Reading a binder for CyaY, one substitution at a time

A tryptophan lies on the strand surface of this target, a broad aromatic side chain with acidic residues elsewhere on the same face. The target is CyaY, the iron donor protein from Pseudomonadota, and the binder is a nanobody. No change here has been tested at the bench: structures and shifts in binding alike are computed.

Target sequence: MDDKQFFIIIRKTFSALEHCIDQWNIKHDLVIDINTEANVFEIEFENLKKIILNSQPPMHELWMASELGAYHFSYDLEKNVWEDTRGNGSFEDIFFRDSIRLSGIDFVIESLNIY
Starting binder sequence: QVQLVESGGGLVQAGGSLRLSCAASGRDLSSYTLGWFRQAPGKEREIVGAIRWSDGSTYYADSVRGRVTISRDYAQNTVYLQMNSLKPEDTAVYYCAAGVVGDKDGAADPGYYAYWGQGTQVTVSS

In silico complex, binder last:
């Protein structure tokens, strides 16, 4: 995967997350805050807990951090999924799990459709 | 977004002291941990210490324990790194970073820090 492909996949990932958070705000009547830069996507739940995502272009990785842990994901082009480099699962699964754990809200889960 | 600007670096003699500042802007810091990292030429970036903004709890790397102090100033949104008894081995670029860290073991992992300053050079001469 070259740098151009990586940047495109990161933009698609951040766009999908923005849509996901917008839908959660609508469906659950919330004001979850989003702050997005080119390489950082920050989510703040109503209880002030956060998930922060950042891109790591040198490694072609997506990094995710919260008080629950930190994860490094590499993109599998055949499966079209971010996979934890240490085998803990997909980005999508960990992101949904930790969003529920941090916020205490049982979010409606729909696939992010990152490809 | 969080913007971080380090200052206070420079040339200092061994045994001397230096105070670095990290001015933060853009967002309220109350949910962040602020970390100081350093990187010597040809080496990986390493933790010096960190402070949780909300409660002031601190972490220090063993290599600097007893020689550094991290403090915060709420009014100026600034974190300080006071370094004493400086050694030539402390020569590095010092970075301020911000992130969210749940436990003390995570404070040393750069993966928890999404926001980074540009760095300030500290040079300790013998």
């Amino acid at each position: 995967m070259d740098d151009k492909q990586f940047f495109i996949i990161i933009r698609k990932t951040f766009s999908a997350l923005e849509h996901c958070i917008d839908q959660w705000n609508i469906k659950h009547d919330l004001v979850i805050d989003i702050n997005t830069e080119a390489n950082v996507f920050e989510i703040e739940f109503e209880n002030l807990k956060k998930i922060i995502l950042n891109s790591q272009p040198p490694m072609h990785e997506l990094w995710m951090a919260s008080e629950l842990g930190a994860y490094h994901f590499s993109y599998d082009l055949e499966k079209n999924v971010w996979e934890d480099t240490r085998g803990n699962g997909s980005f999508e699964d960990i992101f949904f799990r930790d969003s529920i754990r941090l916020s205490g809200i049982d979010f409606v889960i729909e696939s992010l459709n990152i490809y | 977004q969080v913007q971080l600007v380090e200052s206070g670096g420079g040339l200092v003699q061994a045994g001397g002291s230096l105070r670095l500042s990290c001015a933060a802007s853009g967002r309220d810091l109350s949910s962040y941990t602020l970390g100081w990292f350093r990187q010597a030429p040809g080496k990986e970036r390493e933790i010096v210490g960190a402070i949780r903004w909300s409660d002031g709890s601190t972490y220090y790397a063993d290599s600097v324990r007893g020689r550094v102090t991290i403090s915060r100033d709420y009014a100026q949104n600034t974190v300080y790194l006071q370094m004493n008894s400086l050694k030539p081995e402390d020569t590095a670029v010092y970075y301020c970073a911000a992130g969210v860290v749940g436990d003390k073991d995570g404070a040393a992992d750069p993966g928890y820090y999404a926001y980074w300053g540009q760095g300030t050079q500290v040079t300790v001469s013998s």

Numbers run sequentially along each chain, so they are not a standard antibody numbering scheme. The tryptophan is target W63. Near it are target A65, S66, G69, A70 and H72; across the sheet are target V40, E42, K50 and I52, with E37 and E44 adding negative charge. In the starting model, binder R27 and Y32 in CDR1 and V100, Y112 and Y115 in CDR3 meet this surface. Each design below is compared with the baseline, meaning the best design so far. Try to answer each question before reading on.

The first design carries the substitution G to A at position 111, in CDR3. Does one methyl group matter?
Prediction: it ranks higher, and becomes the baseline. Binder G111 lies near target W63 but makes only slight contact; A111 rests against it. A likely reason is that the methyl adds a little nonpolar surface beside the tryptophan.

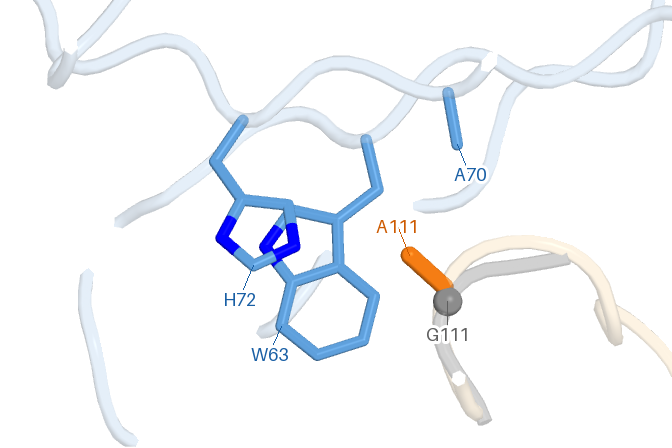
Substitution G to A at position 111, with the old side chain gray, the new one orange and target W63, A70 and H72 blue. Dashes in these pictures mark polar contacts in a single prediction; a bond that most other predictions lack is treated as absent in the text.

What happens with G to R at position 102, also in CDR3?
Prediction: this design ranks lower, so the baseline stays. Glycine only grazes target S66 and E67, while R102 lies against E67. Opposite charges might seem promising here, but the model shows no salt bridge, and the contacts do not explain the loss.

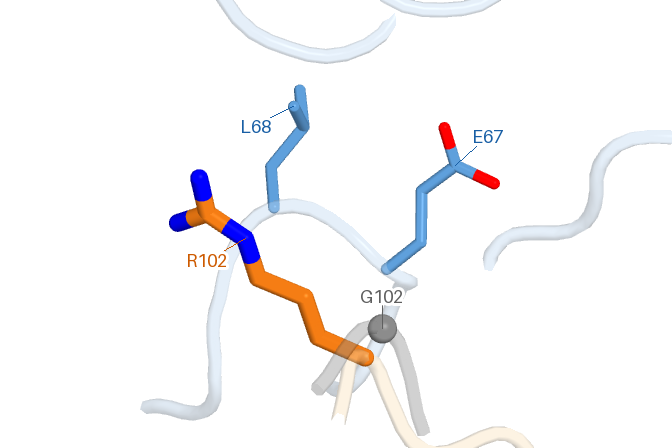
Substitution G to R at position 102, with target E67 and L68.

The next design pairs S to T at position 31 with L to I at position 34, both in CDR1. Is the pair an improvement?
Prediction: yes, the pair outperforms the baseline in silico and replaces it. T31 keeps the hydrogen bond that S31 made to target K50, and position 34 has no steady target contact before or after. Elsewhere, binder R27 gains a salt bridge with target E37, and the side chain of Y112 gains a hydrogen bond to the backbone of target A70. Those gains may contribute, but the two substitutions cannot be credited separately.

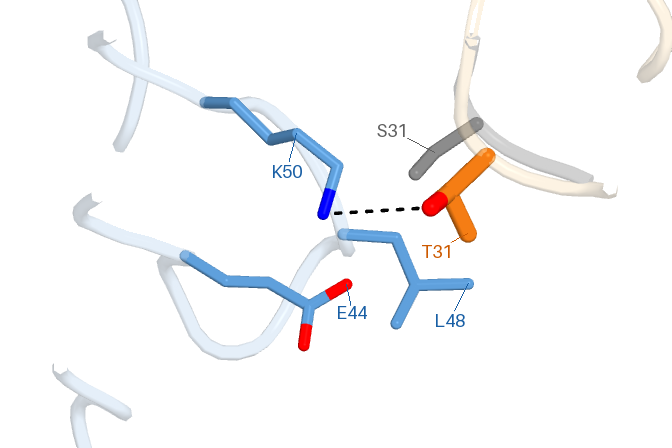
Substitution S to T at position 31, with target E44, L48 and K50.

Could a positive charge replace an aromatic ring? This design makes Y to R at position 32, in CDR1.
Prediction: the substitution is predicted to weaken binding, and the baseline is kept. Y32 hydrogen-bonds to target E42 and lies over E42, K50 and I52. R32 forms a salt bridge with E42 and still touches K50, but loses I52. The charge pairing probably does not make up for the lost aromatic surface.

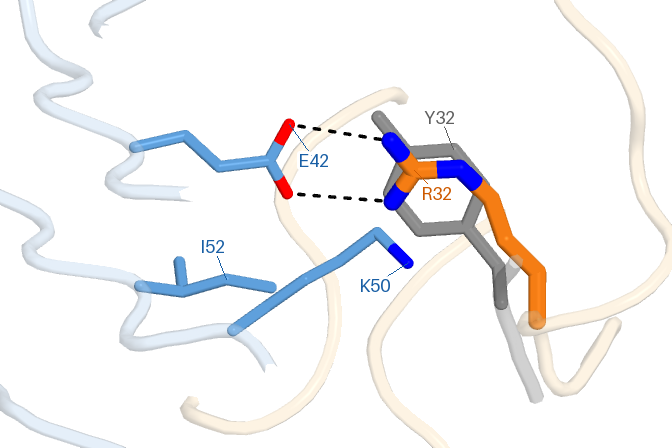
Substitution Y to R at position 32, with target E42, K50 and I52.

Position 102 returns, this time as G to T. Does a smaller polar side chain fare differently?
Prediction: it is predicted to be neutral, about level with the baseline, which stays in place. T102 contacts target E67 and hydrogen-bonds to its backbone, where glycine made only slight contact. Meanwhile R27 loses its salt bridge with target E37 and V100 loses its contact with K50. Gains and losses may offset each other.

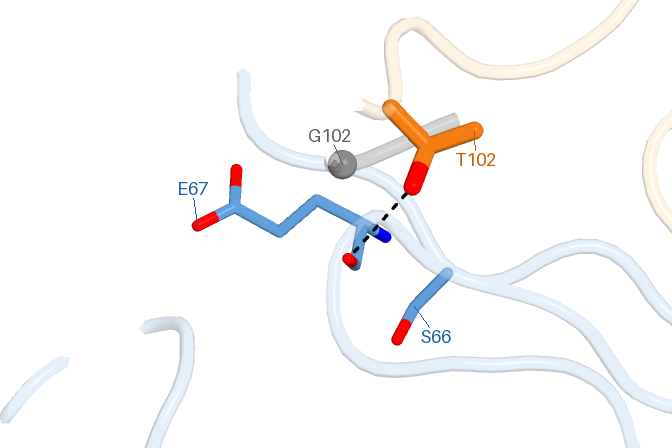
Substitution G to T at position 102, with target S66 and E67.

Now two changes together: R to L at position 27, in CDR1, and Y to R at position 115, in CDR3. Can the positive charge move from one loop to the other?
Prediction: the design ranks far lower, and the baseline is unchanged. R27 had salt bridges with target E37 and E42; L27 has no steady target contact. R115 takes up salt bridges with those same two acids but gives up the tyrosine's packing on target V40. The loss of that nonpolar contact may hurt, though the pair does not show which substitution costs more.

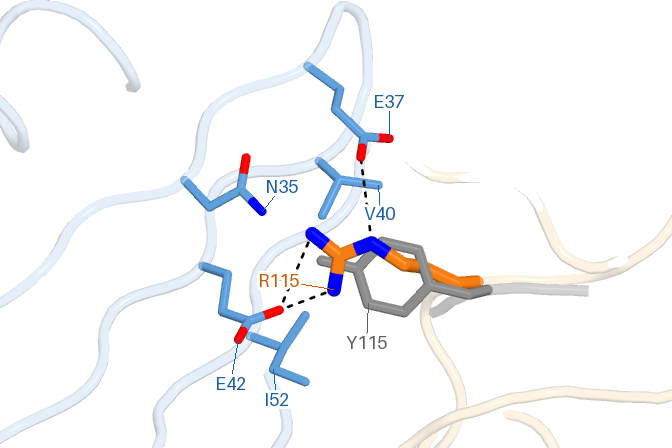
Substitution Y to R at position 115, with target N35, E37, V40, E42 and I52.

What does a large ring do in place of a CDR3 glycine, with G to F at position 99?
Prediction: it is predicted to be strongly deleterious, leaving the baseline as it was. G99 sits close to target I52 with hardly any contact. With phenylalanine, the model no longer places the binder confidently, so no new contacts can be read. The likeliest problem is simple bulk where there was no side chain.

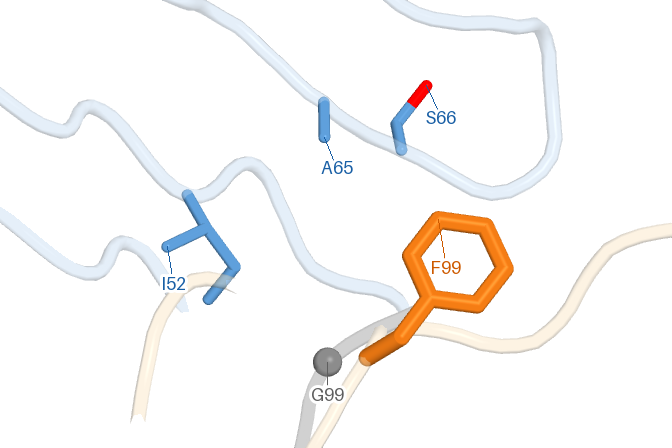
Substitution G to F at position 99, with target I52, A65 and S66.

Is the alanine at position 111 still useful in the current baseline? This design reverses it, A to G.
Prediction: it underperforms the baseline in silico, and the alanine stays. A111 touches target W63 and H72, whereas G111 leaves only faint contact around W63. The hydrogen bond from Y112 to the backbone of A70 also disappears. Losing the methyl's nonpolar surface is a plausible cause.

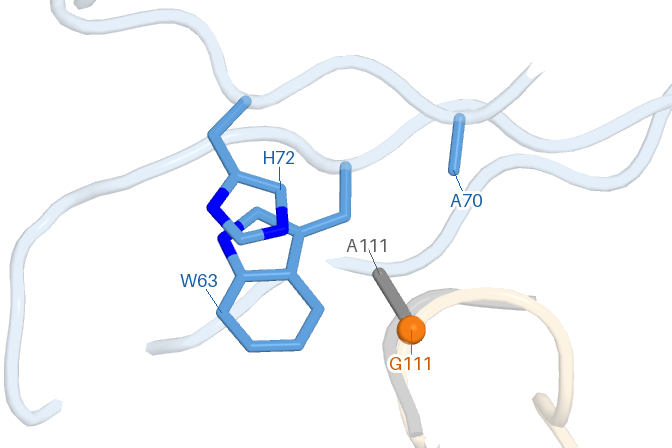
Substitution A to G at position 111, with target W63, A70 and H72.

The next design removes two hydroxyl groups, with T to V at position 31 and Y to F at position 115. Are they dispensable?
Prediction: the design ranks far lower, and the baseline holds. T31 hydrogen-bonds to target K50, and Y115 hydrogen-bonds to target E42 while packing on V40. Neither V31 nor F115 can form such a bond through its side chain, which may be why confidence in the modelled complex collapses. The two effects are not separated.

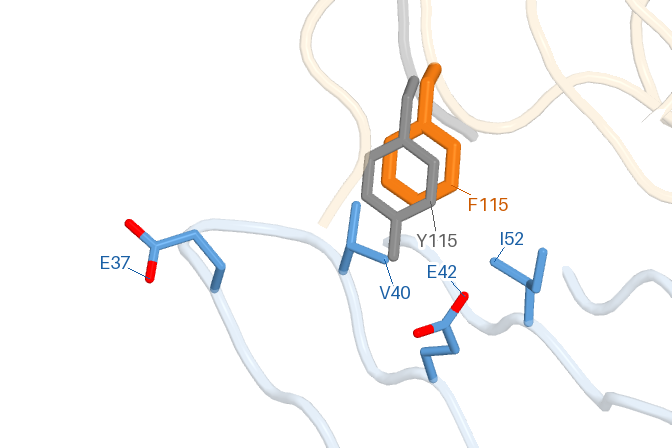
Substitution Y to F at position 115, with target E37, V40, E42 and I52.

What about Y to F at position 32 combined with A to E at position 114, in CDR3?
Prediction: the pair is predicted to weaken binding greatly, so nothing is carried forward. Y32 had its hydrogen bond to target E42, and A114 sat against target I52 and N54. The new complex has no trustworthy placement. Phenylalanine lacks the hydroxyl, and glutamate brings negative charge to an acidic face; either could contribute, and neither can be singled out.

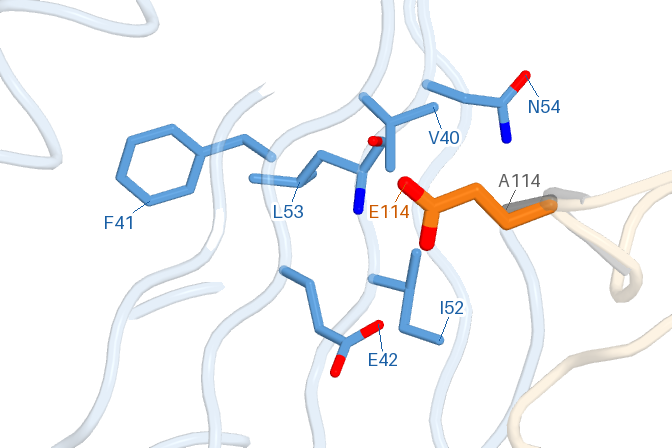
Substitution A to E at position 114, laid onto the earlier design's pose, with target V40, F41, E42, I52, L53 and N54.

Would V to R at position 100, in CDR3, exploit the target's acids?
Prediction: no; the design ranks far lower and the baseline remains. V100 packs on target K50, I52 and S66, and the model finds no dependable arrangement for arginine. A likely reason is that the new positive charge falls beside K50, which is also positive.

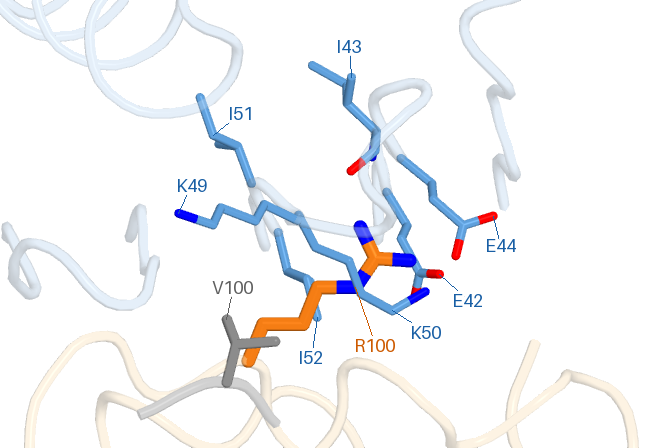
Substitution V to R at position 100, laid onto the earlier design's pose, with target E42, I43, E44, K49, K50, I51 and I52.

Here T to S at position 31 joins Y to F at position 112, in CDR3. Does the design hold its rank?
Prediction: it drops below the baseline, which is retained. S31 keeps the hydrogen bond to target K50. F112 still packs on target G69 and A70 but loses the tyrosine's hydrogen bond to the backbone of A70. That missing bond is a reasonable suspect, but the change at position 31 may also contribute.

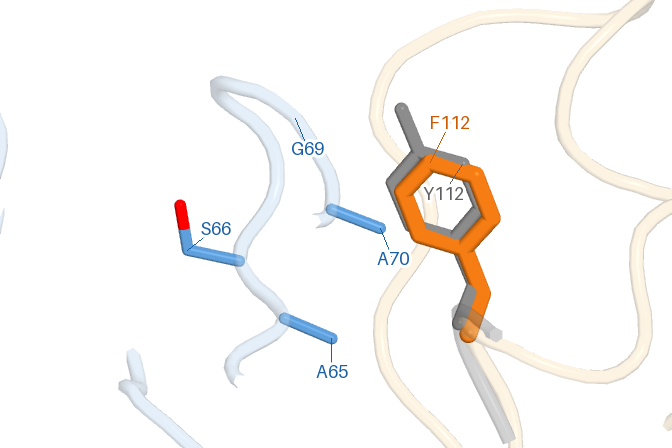
Substitution Y to F at position 112, with target A65, S66, G69 and A70.

Can branched nonpolar side chains serve in CDR3, with G to I at position 99 and Y to I at position 112?
Prediction: the combination is predicted to be highly deleterious, and the baseline stands. G99 barely met target I52, while Y112 packed on G69 and A70 and bonded to the backbone of A70. The altered binder is not placed with confidence. Added bulk at 99 and a lost aromatic ring at 112 are both possible causes, and the pair does not divide the blame.

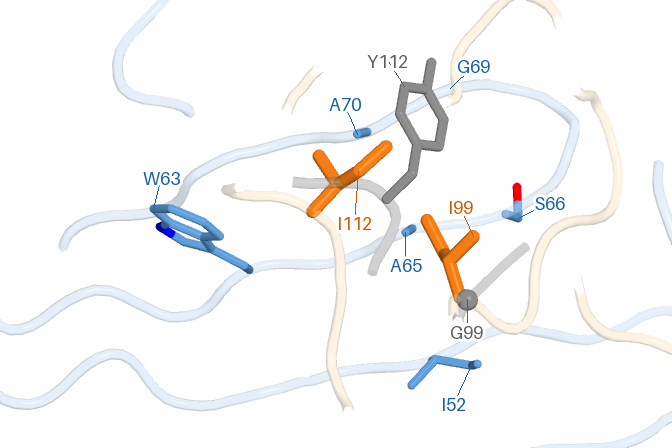
Substitutions Y to I at position 112 and G to I at position 99, laid onto the earlier design's pose, with target I52, W63, A65, S66, G69 and A70.

If arginine is one test of position 100, what does an uncharged polar side chain do there, with V to Q?
Prediction: it ranks lower, so valine is kept. Q100 touches the same target residues as V100: K50, I52 and S66. The contact list therefore does not explain the drop, though a polar side chain may be a poorer partner for nonpolar I52.

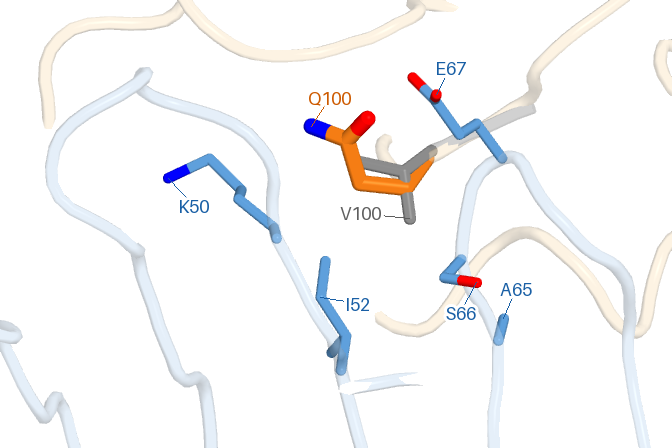
Substitution V to Q at position 100, with target K50, I52, A65, S66 and E67.

Is a larger aromatic ring better at the end of CDR3, with Y to W at position 115?
Prediction: the substitution underperforms the baseline, which does not change. Y115 packs on target V40 and hydrogen-bonds to E42. W115 packs more widely, on E37, V40 and I52, but its hydrogen bond goes to E37 instead. Extra surface perhaps does not repay the lost bond to E42.

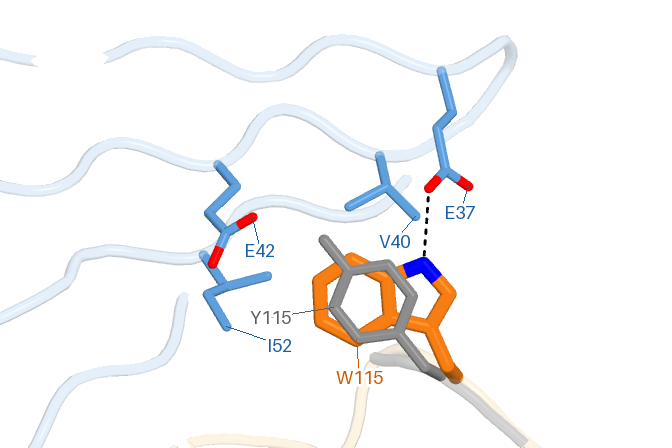
Substitution Y to W at position 115, with target E37, V40, E42 and I52.

Next comes P to L at position 110, in CDR3. Does replacing the proline help or harm?
Prediction: it is predicted to strengthen binding, and this design becomes the baseline. P110 had no steady target contact; L110 packs on target W63. Nearby, D109 gains a hydrogen bond to target H72 and a salt bridge with R86. In exchange, R27 loses its salt bridge with E37 and Y112 its hydrogen bond to the backbone of A70. New nonpolar contact with the tryptophan probably helps.

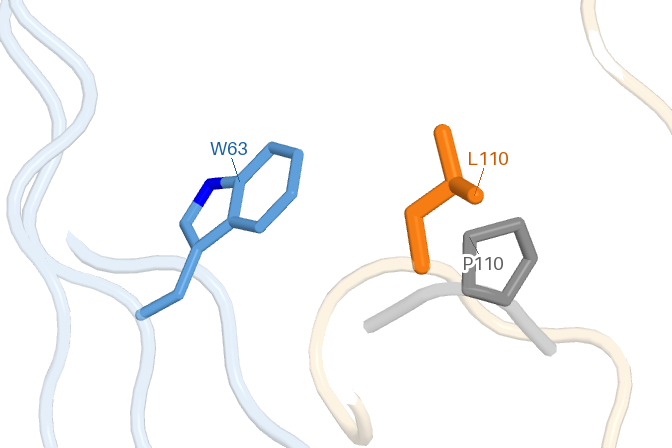
Substitution P to L at position 110, with target W63.

This design joins Y to R at position 113 with Y to L at position 115, both in CDR3. Does it keep its footing?
Prediction: it ranks far lower, and the baseline is kept. Y113 only brushed target N54, while Y115 packed on E37 and V40 and hydrogen-bonded to E42. The new side chains have no reliable modelled placement. Leucine cannot supply the tyrosine's hydrogen bond, a possible cause, but the change at 113 is not ruled out.

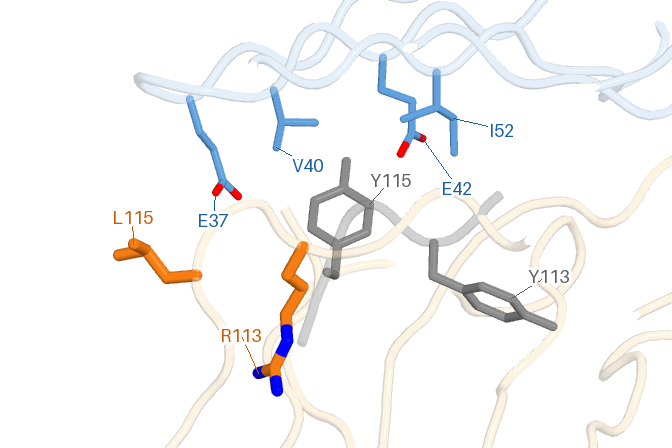
Substitutions Y to L at position 115 and Y to R at position 113, laid onto the earlier design's pose, with target E37, V40, E42 and I52.

The best design overall is therefore the one with T31, I34, L110 and A111. It ranks far higher than the starting binder, and its modelled interface is confident, though whether it really binds is unknown.

Final binder sequence: QVQLVESGGGLVQAGGSLRLSCAASGRDLSTYTIGWFRQAPGKEREIVGAIRWSDGSTYYADSVRGRVTISRDYAQNTVYLQMNSLKPEDTAVYYCAAGVVGDKDGAADLAYYAYWGQGTQVTVSS

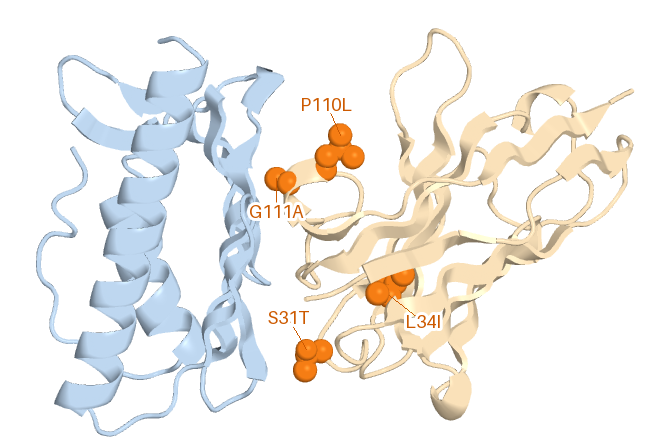
The whole final complex, with the target pale blue, the binder pale orange and the side chains that differ from the start as orange spheres.

What, then, does this target want from a binder? Around target W63, the predictions favor modest nonpolar side chains: alanine at 111, supported by the change in both directions, and leucine at 110. Beside them, D109 suits H72 and R86 in the final model.

Over target K50 and I52, they favor valine at 100, since glutamine ranks lower and arginine far lower. Tyrosine suits position 32, where it combines a ring with a hydrogen bond to E42; arginine alone does worse. A hydroxyl at 31 keeps the bond to K50, with threonine in the best design, but its own effect was never isolated.

Tyrosine is also favored at 115, against V40 and E42. Tryptophan alone ranks lower there, and the arginine, phenylalanine and leucine versions fail in company with other changes. Tyrosine at 112 packs on G69 and A70; its hydrogen bond seems helpful but not essential, because the final design lacks it. R27 suits the acidic E42, though its replacement was tested only in a pair.

The predictions advise against bulk at 99, where phenylalanine alone is strongly unfavorable. At 102, arginine ranks lower and threonine brings no gain, so glycine can stay. Position 114 is best left small, with the caution that glutamate was tried only alongside another change. Overall, the predictions favor nonpolar contact at the tryptophan, tyrosines that both pack and hydrogen-bond, and positive charge placed near the acids but away from K50.